A tyrosine stands out on this target's surface, on a strand with an arginine and a glutamate just before it and a run of threonines and a proline just after. It offers a binder a broad aromatic face with charge close by. The target is a nitroreductase/quinone reductase family protein from Halobacteria, and the sequence used may be only one domain of it. The binder is a 78-residue minibinder that lays two helices against the site. Everything here, structures and outcomes alike, was computed, not measured in a laboratory.

Target sequence: MSRLLRSPLHPLVSDSIMLLTFTGSKTGREYTTPVGYWVKNGHLIVTTQSPWWRNLKGGQPVSMQVQGQHREGIATPHPDPEDATQYIKEFIDRHGTDATRRLGIRIRGDREPTLDELEAGVEGTVVIDIELTDDKPPVR

Starting binder sequence: QRASSSSSLRRELLRALRILYPTYERIRRRMRARRAARSSSSSSSSSSDDDDDEEILKDNLRQAEIYMAQFLRFFLSQ

Backbone model:
């Protein structure tokens, strides 16, 4: 029986979990994985520390089960740590450092972190920016 | 207010598990079917597509397990 791996990450809020379906770039097969997300300017922003993000290089079509609805979009990964830092700084400015636990990101948080501290805290994290392409209202 | 917040949090944790558990089980079944098919084949020679498929499924399974374990741990600590 496999033991669950210990993680330094503690997701706290479940209403920001969706199912993301993507196509393996080499296999051509579909894969569905749960991801945490937040909304930024009508886009869905996802973070991951798992290598499956490489299947989205160049911006790739994805589908989602989000808030009980089927949605479709283009998912573009931002593996550059500078990009991840900016996305996550915007998230922290809006939601506070305690909310970063939902994203699997470790930030110690009784004061505003410096950019260097943010970059260290987001090491290994890739941000995926999803633009919705269906004709449905924005996700709220 | 506190009692209302605790009920709301418990409800949201259960909602998350309702999303996570079926997906976790689907990934796990897909992994077990792959392992069974590989065991019934006496050949150890696999294509690079089979290795890539397994790698992605392992990533997805691990991610689902981490979320589920964290949500269950948090839920039980309430």
């Amino acid at each position: 029986m496999s033991r669950l791996l210990r993680s330094p990450l503690h997701p706290l809020v479940s209403d920001s979990i969706m199912l993301l379906t993507f196509t393996g770039s080499k296999t051509g097969r579909e894969y569905t994985t749960p991801v945490g997300y937040w909304v930024k300017n009508g886009h869905l922003i996802v973070t991951t520390q798992s290598p499956w993000w490489r299947n989205l290089k160049g911006g790739q079509p994805v589908s989602m089960q989000v808030q009980g609805q089927h949605r479709e979009g283009i998912a573009t990964p931002h593996p550059d740590p500078e990009d991840a830092t900016q996305y996550i700084k915007e998230f922290i400015d809006r939601h506070g450092t305690d909310a970063t636990r939902r994203l699997g990101i470790r930030i110690r948080g009784d004061r505003e972190p410096t950019l260097d501290e943010l970059e260290a805290g987001v090491e290994g994290t890739v941000v995926i920016d999803i633009e919705l392409t269906d004709d449905k209202p924005p996700v709220r | 207010q506190r009692a209302s917040s605790s009920s709301s949090l418990r409800r949201e944790l259960l909602r998350a598990l309702r999303i996570l558990y079926p997906t976790y089980e689907r990934i796990r079944r897909r992994m077990r079917a792959r392992r069974a098919a590989r065991s019934s084949s006496s050949s150890s020679s696999s294509s690079s597509d089979d290795d890539d498929d397994e790698e992605i499924l392992k990533d997805n399974l691990r991610q689902a397990e981490i979320y589920m374990a964290q949500f269950l741990r948090f839920f039980l600590s309430q």

The tyrosine is the target's Y31. In the starting design, R30 on the binder's first helix and D53, I56 and L57 on its second all touched it. D53 also formed a salt bridge with the target's R29. Further along the second helix, Q63, A64 and Y67 met the strand around P34, while F71 and F74 reached the greasy patch around P11, L12 and I17. D52 sat near the loop that holds K26.

The first mutant was R30P, on the binder's first helix, and it brought a large predicted loss, so the starting design remained the incumbent. R30 had hydrogen-bonded to the backbone of the target's E30 and packed against Y31. With proline, the model could no longer place the binder with confidence. Proline tends to break helices, which is a likely reason, and it also lacks arginine's charged, hydrogen-bonding side chain.

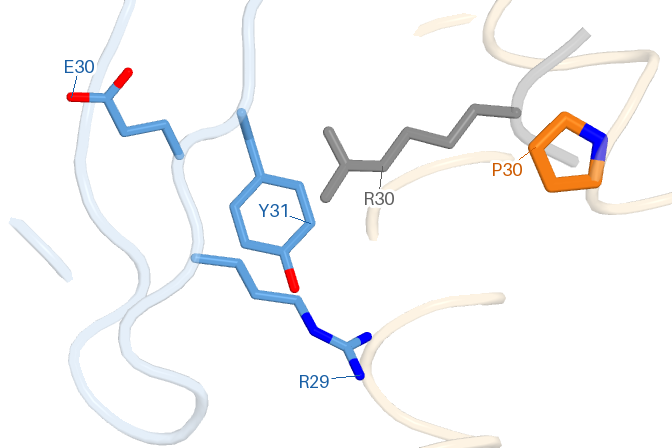
Close-up of R30P, with the old side chain in gray, the new one in orange and the target's R29, E30 and Y31 in blue. Dashes in these pictures mark polar contacts in a single prediction; only those that persist from model to model count as bonds in the text.

Next came F71Y, near the far end of the second helix. Predicted binding was stronger, and this mutant became the new incumbent. F71 had rested on the target's P11 and I17; Y71 kept I17 and exchanged P11 for L12, and nearby Y67 picked up contact with G36. The replacement keeps the aromatic ring and adds a hydroxyl, but no new hydrogen bond from it appeared, so the contacts don't fully explain the gain.

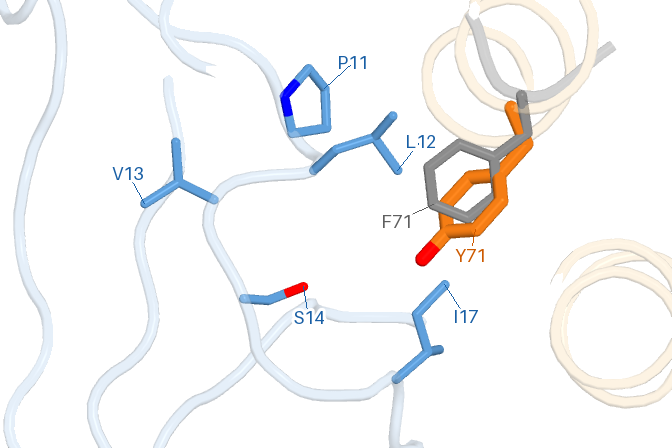
Close-up of F71Y, showing the target's P11, L12, V13, S14 and I17 around the changed side chain.

I19V, on the first helix, left computed binding about level, and the incumbent stayed. I19 had packed on the target's I17 and L19, while V19 held only L19. Around D59 and D52 some contacts were traded for others. Valine is slightly smaller than isoleucine but just as greasy, which probably explains why so little changed.

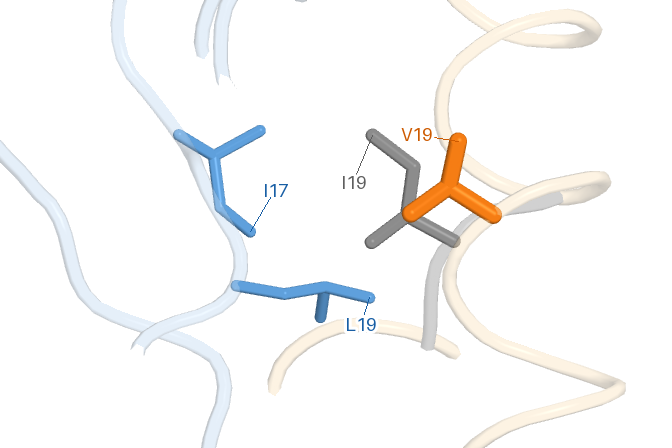
Close-up of I19V beside the target's I17 and L19.

I56K put a lysine in the middle of the second helix, and the predicted loss was large; the incumbent was kept. I56 had nestled against F22 and Y31 of the target. The model gave no trustworthy placement for the lysine version. A positive charge is probably a poor substitute for a greasy side chain between two aromatic residues.

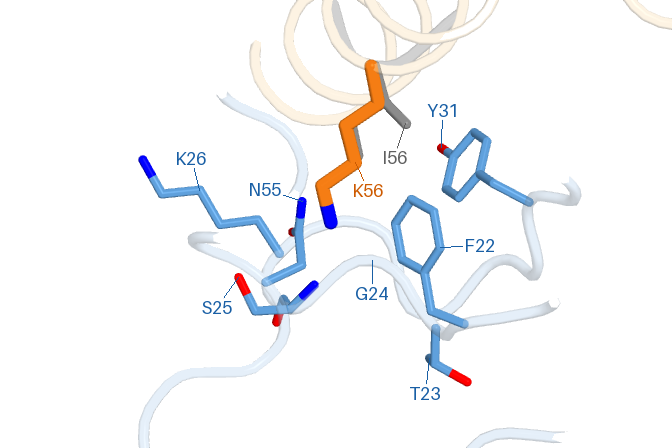
Close-up of I56K, laid onto the earlier design's pose, with the target's F22, T23, G24, S25, K26, Y31 and N55.

Y67K, toward the end of the same helix, made no real difference in silico, so the incumbent held its place. Y67 had packed across P11, I17, P34, V35 and G36 and hydrogen-bonded to the backbone of G36. K67 kept only I17 and P34. Elsewhere, E12 and F74 gained contacts with the target, while Q63 lost its hydrogen bond to T33. Lysine's long carbon chain can still lie against greasy residues, which may have softened the change.

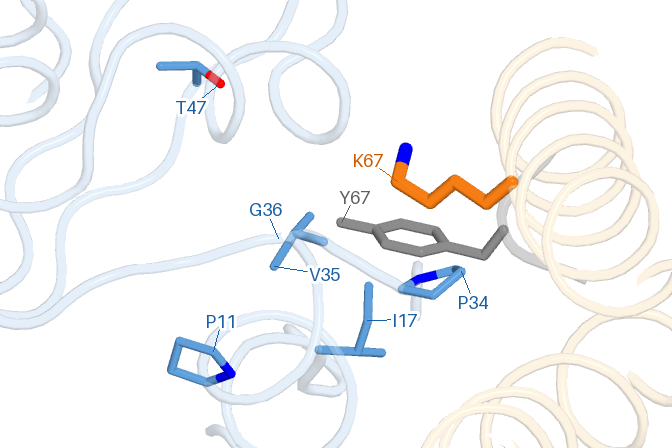
Close-up of Y67K, with the target's P11, I17, P34, V35, G36 and T47.

Y71A tested the incumbent's tyrosine at 71, and predicted binding was weaker, so the tyrosine stayed. Y71 had packed on the target's L12 and I17; A71 made no steady contact with the target at all. Alanine is probably just too small to reach that greasy patch.

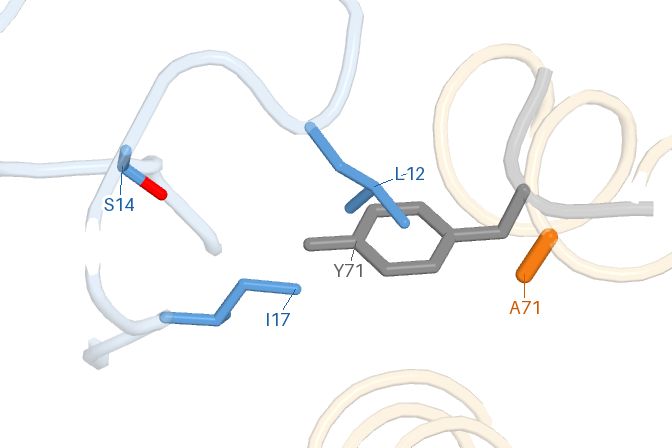
Close-up of Y71A near the target's L12, S14 and I17.

Q63F, a turn before Y67, was far less likely to bind, by the model, and the incumbent went on unchanged. Q63 had hydrogen-bonded to T33, T48 and W52 of the target and to the backbone of P34, and had also packed on W52. With phenylalanine the predicted placement became unreliable. The new side chain is greasy and cannot form hydrogen bonds, a plausible cause in a spot lined with polar partners.

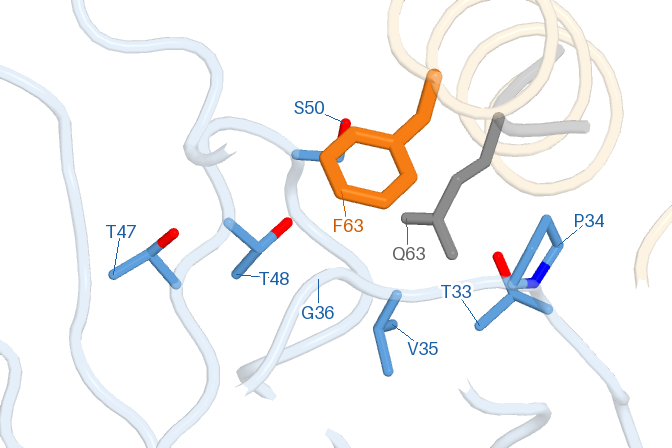
Close-up of Q63F, with the target's T33, P34, V35, G36, T47, T48 and S50.

D52S, near the start of the second helix, matched the incumbent in predicted binding and did not replace it. D52 had packed on the target's K26, and S52 did the same. Losing the negative charge beside a lysine might have been expected to hurt, but neither side chain showed a hydrogen bond or salt bridge there, which may be why the swap was neutral.

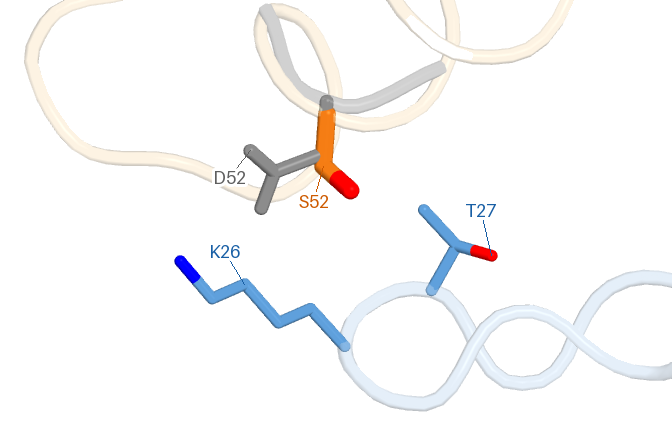
Close-up of D52S facing the target's K26 and T27.

Y67L returned to position 67, and again computed binding was roughly unchanged, leaving the incumbent in place. L67 packed on the target's P34 and V35, giving up P11, I17, G36 and the hydrogen bond to G36's backbone. Q63 also lost its bonds to T33 and to the backbone of P34. Tyrosine, lysine and leucine all came out level here, perhaps because each has enough carbon to cover P34.

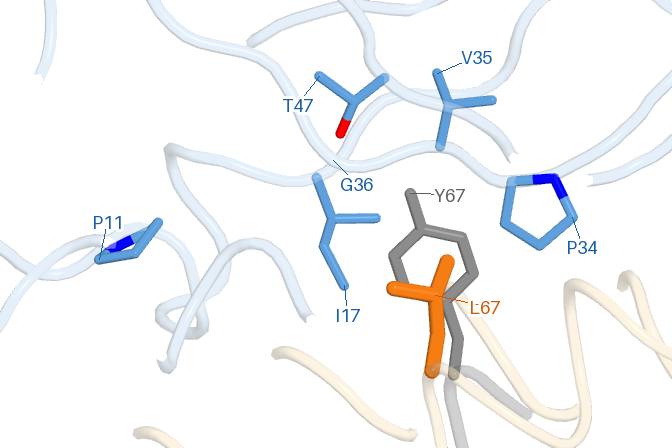
Close-up of Y67L, with the target's P11, I17, P34, V35, G36 and T47.

D49Y, a turn before D52, neither helped nor harmed by the model's reckoning, and the incumbent stood. D49 had only grazed the target's K26, T27 and R29, while Y49 settled against K26. The larger ring found a firmer contact, yet this did not translate into a predicted gain, and the contacts don't say why.

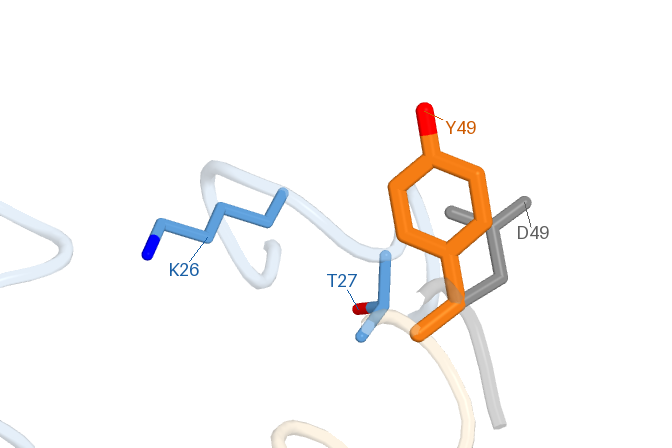
Close-up of D49Y, with the target's K26 and T27.

L57E, next to I56, carried a large predicted loss, and the incumbent was retained. L57 had packed on the target's Y31. With glutamate, the modelled complex lost its confident placement. A charged side chain is likely a bad trade where a greasy one covered an aromatic ring.

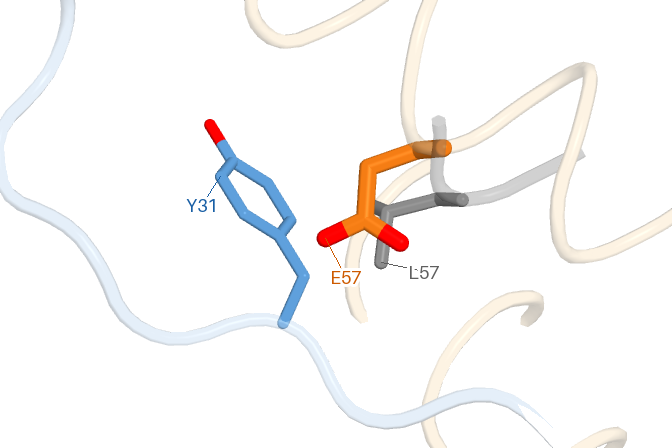
Close-up of L57E against the target's Y31.

Q70M, beside Y71, performed on par with the incumbent in silico and was not carried forward. Q70 had touched L12 only lightly, and M70 packed on the target's R102 instead. E12 gained contact with V13, while D59 lost its hydrogen bond to the backbone of W52. This position sits at the edge of the interface, so a modest effect is unsurprising.

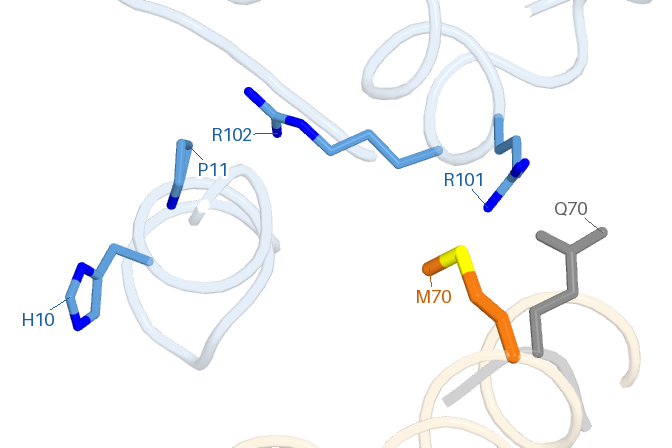
Close-up of Q70M, with the target's H10, P11, R101 and R102.

N60M, in the middle of the second helix, produced no clear shift in predicted binding, and the incumbent remained. N60 had packed on T33 alone; M60 spread over F22, Y31, T32 and T33. Meanwhile D59 lost its hydrogen bond to the backbone of W52. That loss may have offset the wider greasy contact.

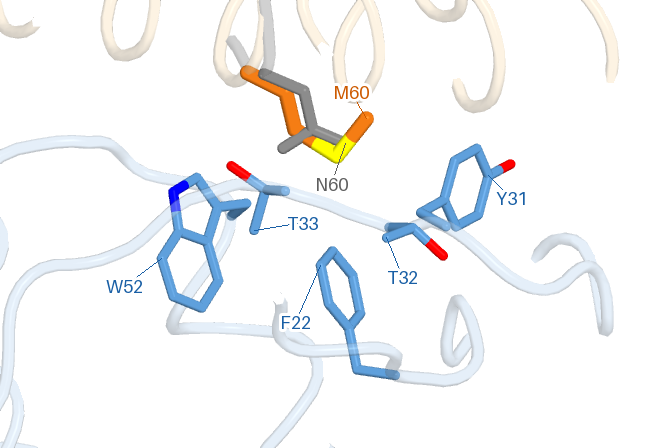
Close-up of N60M, with the target's F22, Y31, T32, T33 and W52.

I56F revisited position 56 with a greasy residue, and it badly underperformed the incumbent in silico, so isoleucine was kept. I56 had packed on the target's F22 and Y31, and with phenylalanine the model again had no placement it trusted. Since this replacement is greasy too, size is the likelier problem: the ring may be too bulky for the space.

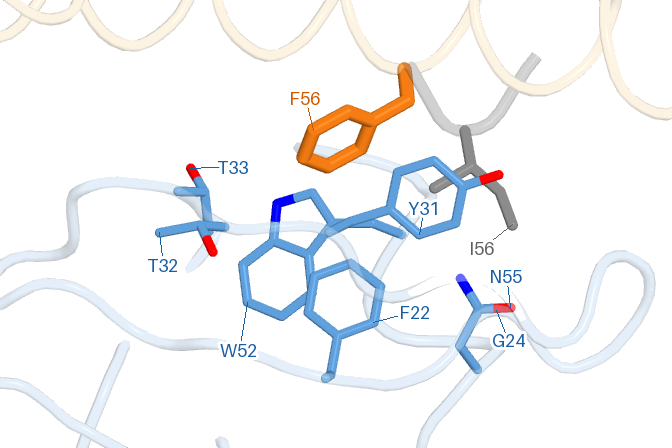
Close-up of I56F, with the target's F22, G24, Y31, T32, T33, W52 and N55.

A64G removed a single methyl group from the second helix, and the predicted loss was large; the incumbent was unchanged. A64 had packed on the target's P34, and G64 scarcely met it. So small a contact hardly accounts for so big a drop. Glycine also makes helices more flexible, which may have contributed.

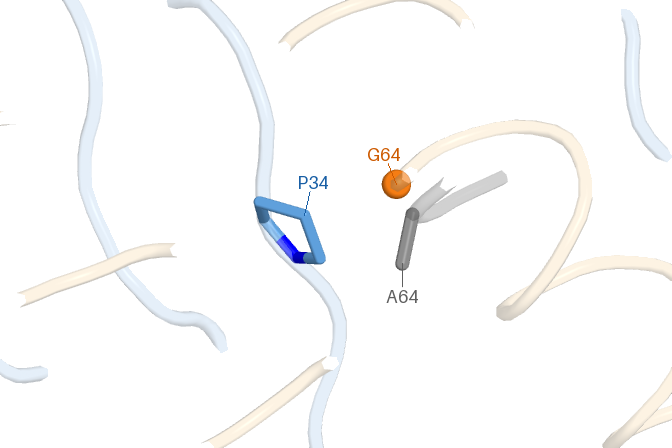
Close-up of A64G beside the target's P34.

D52E returned to position 52, and it outperformed the incumbent in silico, becoming the new incumbent. D52 had only packed on the target's K26. E52 packed on G24, K26 and T27, and hydrogen-bonded to S25 and T27 and to the backbone of K26 and T27. The binder's pose shifted as well: D59 now bonded to the side chains of S50 and W52, while Q63 lost its bond to T33. Glutamate has the same charge as aspartate but is longer, and that extra reach probably let it engage the loop.

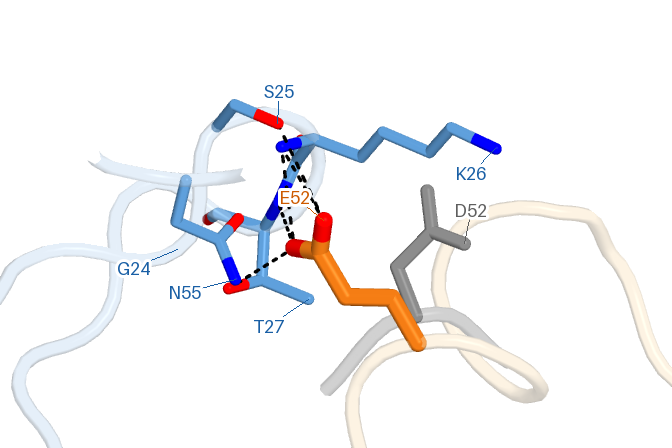
Close-up of D52E, with the target's G24, S25, K26, T27 and N55.

That left the D52E mutant, which also carries F71Y, as the best design overall, with a large predicted gain over the starting design.

Final binder sequence: QRASSSSSLRRELLRALRILYPTYERIRRRMRARRAARSSSSSSSSSSDDDEDEEILKDNLRQAEIYMAQYLRFFLSQ

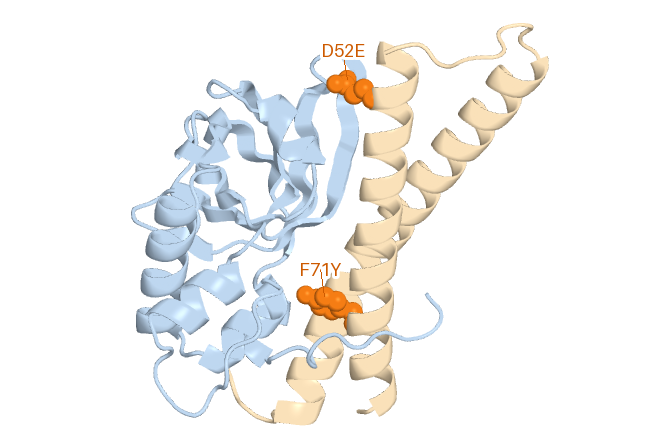
The whole final complex, with the target in pale blue, the binder in pale orange and the side chains that differ from the start shown as orange spheres.

In the final model, E52 holds the S25–T27 loop, D53 pairs with R29 and Y31, I56 and L57 cover Y31, and Y71 hydrogen-bonds to the backbone of V13.

For this target, then, the predictions favor a greasy, mid-sized centre on the second helix. Position 56 suits isoleucine, with both lysine and phenylalanine predicted to be far worse, and position 57 suits leucine over glutamate. Position 64 wants alanine rather than glycine against P34. Position 71 wants a large aromatic side chain, tyrosine ahead of phenylalanine and alanine poorer than tyrosine. Position 52 rewards a side chain that is both acidic and long enough to reach the K26 loop, since aspartate and serine came out level.

Polar contacts matter too, with more doubt. Phenylalanine at 63 was predicted to be very harmful, yet Q63 makes no notable contact in the final model, so its exact role is unclear. R30 still bonds to the backbone of E30, and proline should be avoided there. D53's salt bridge with R29 looks worth keeping, though it was never tested. Positions 19, 49, 60, 67 and 70 tolerated the replacements tried, which makes them reasonable places to adjust other properties. What to avoid, by these predictions, is charge against Y31, excess bulk at 56, and anything that might loosen or break the helices where they meet the target.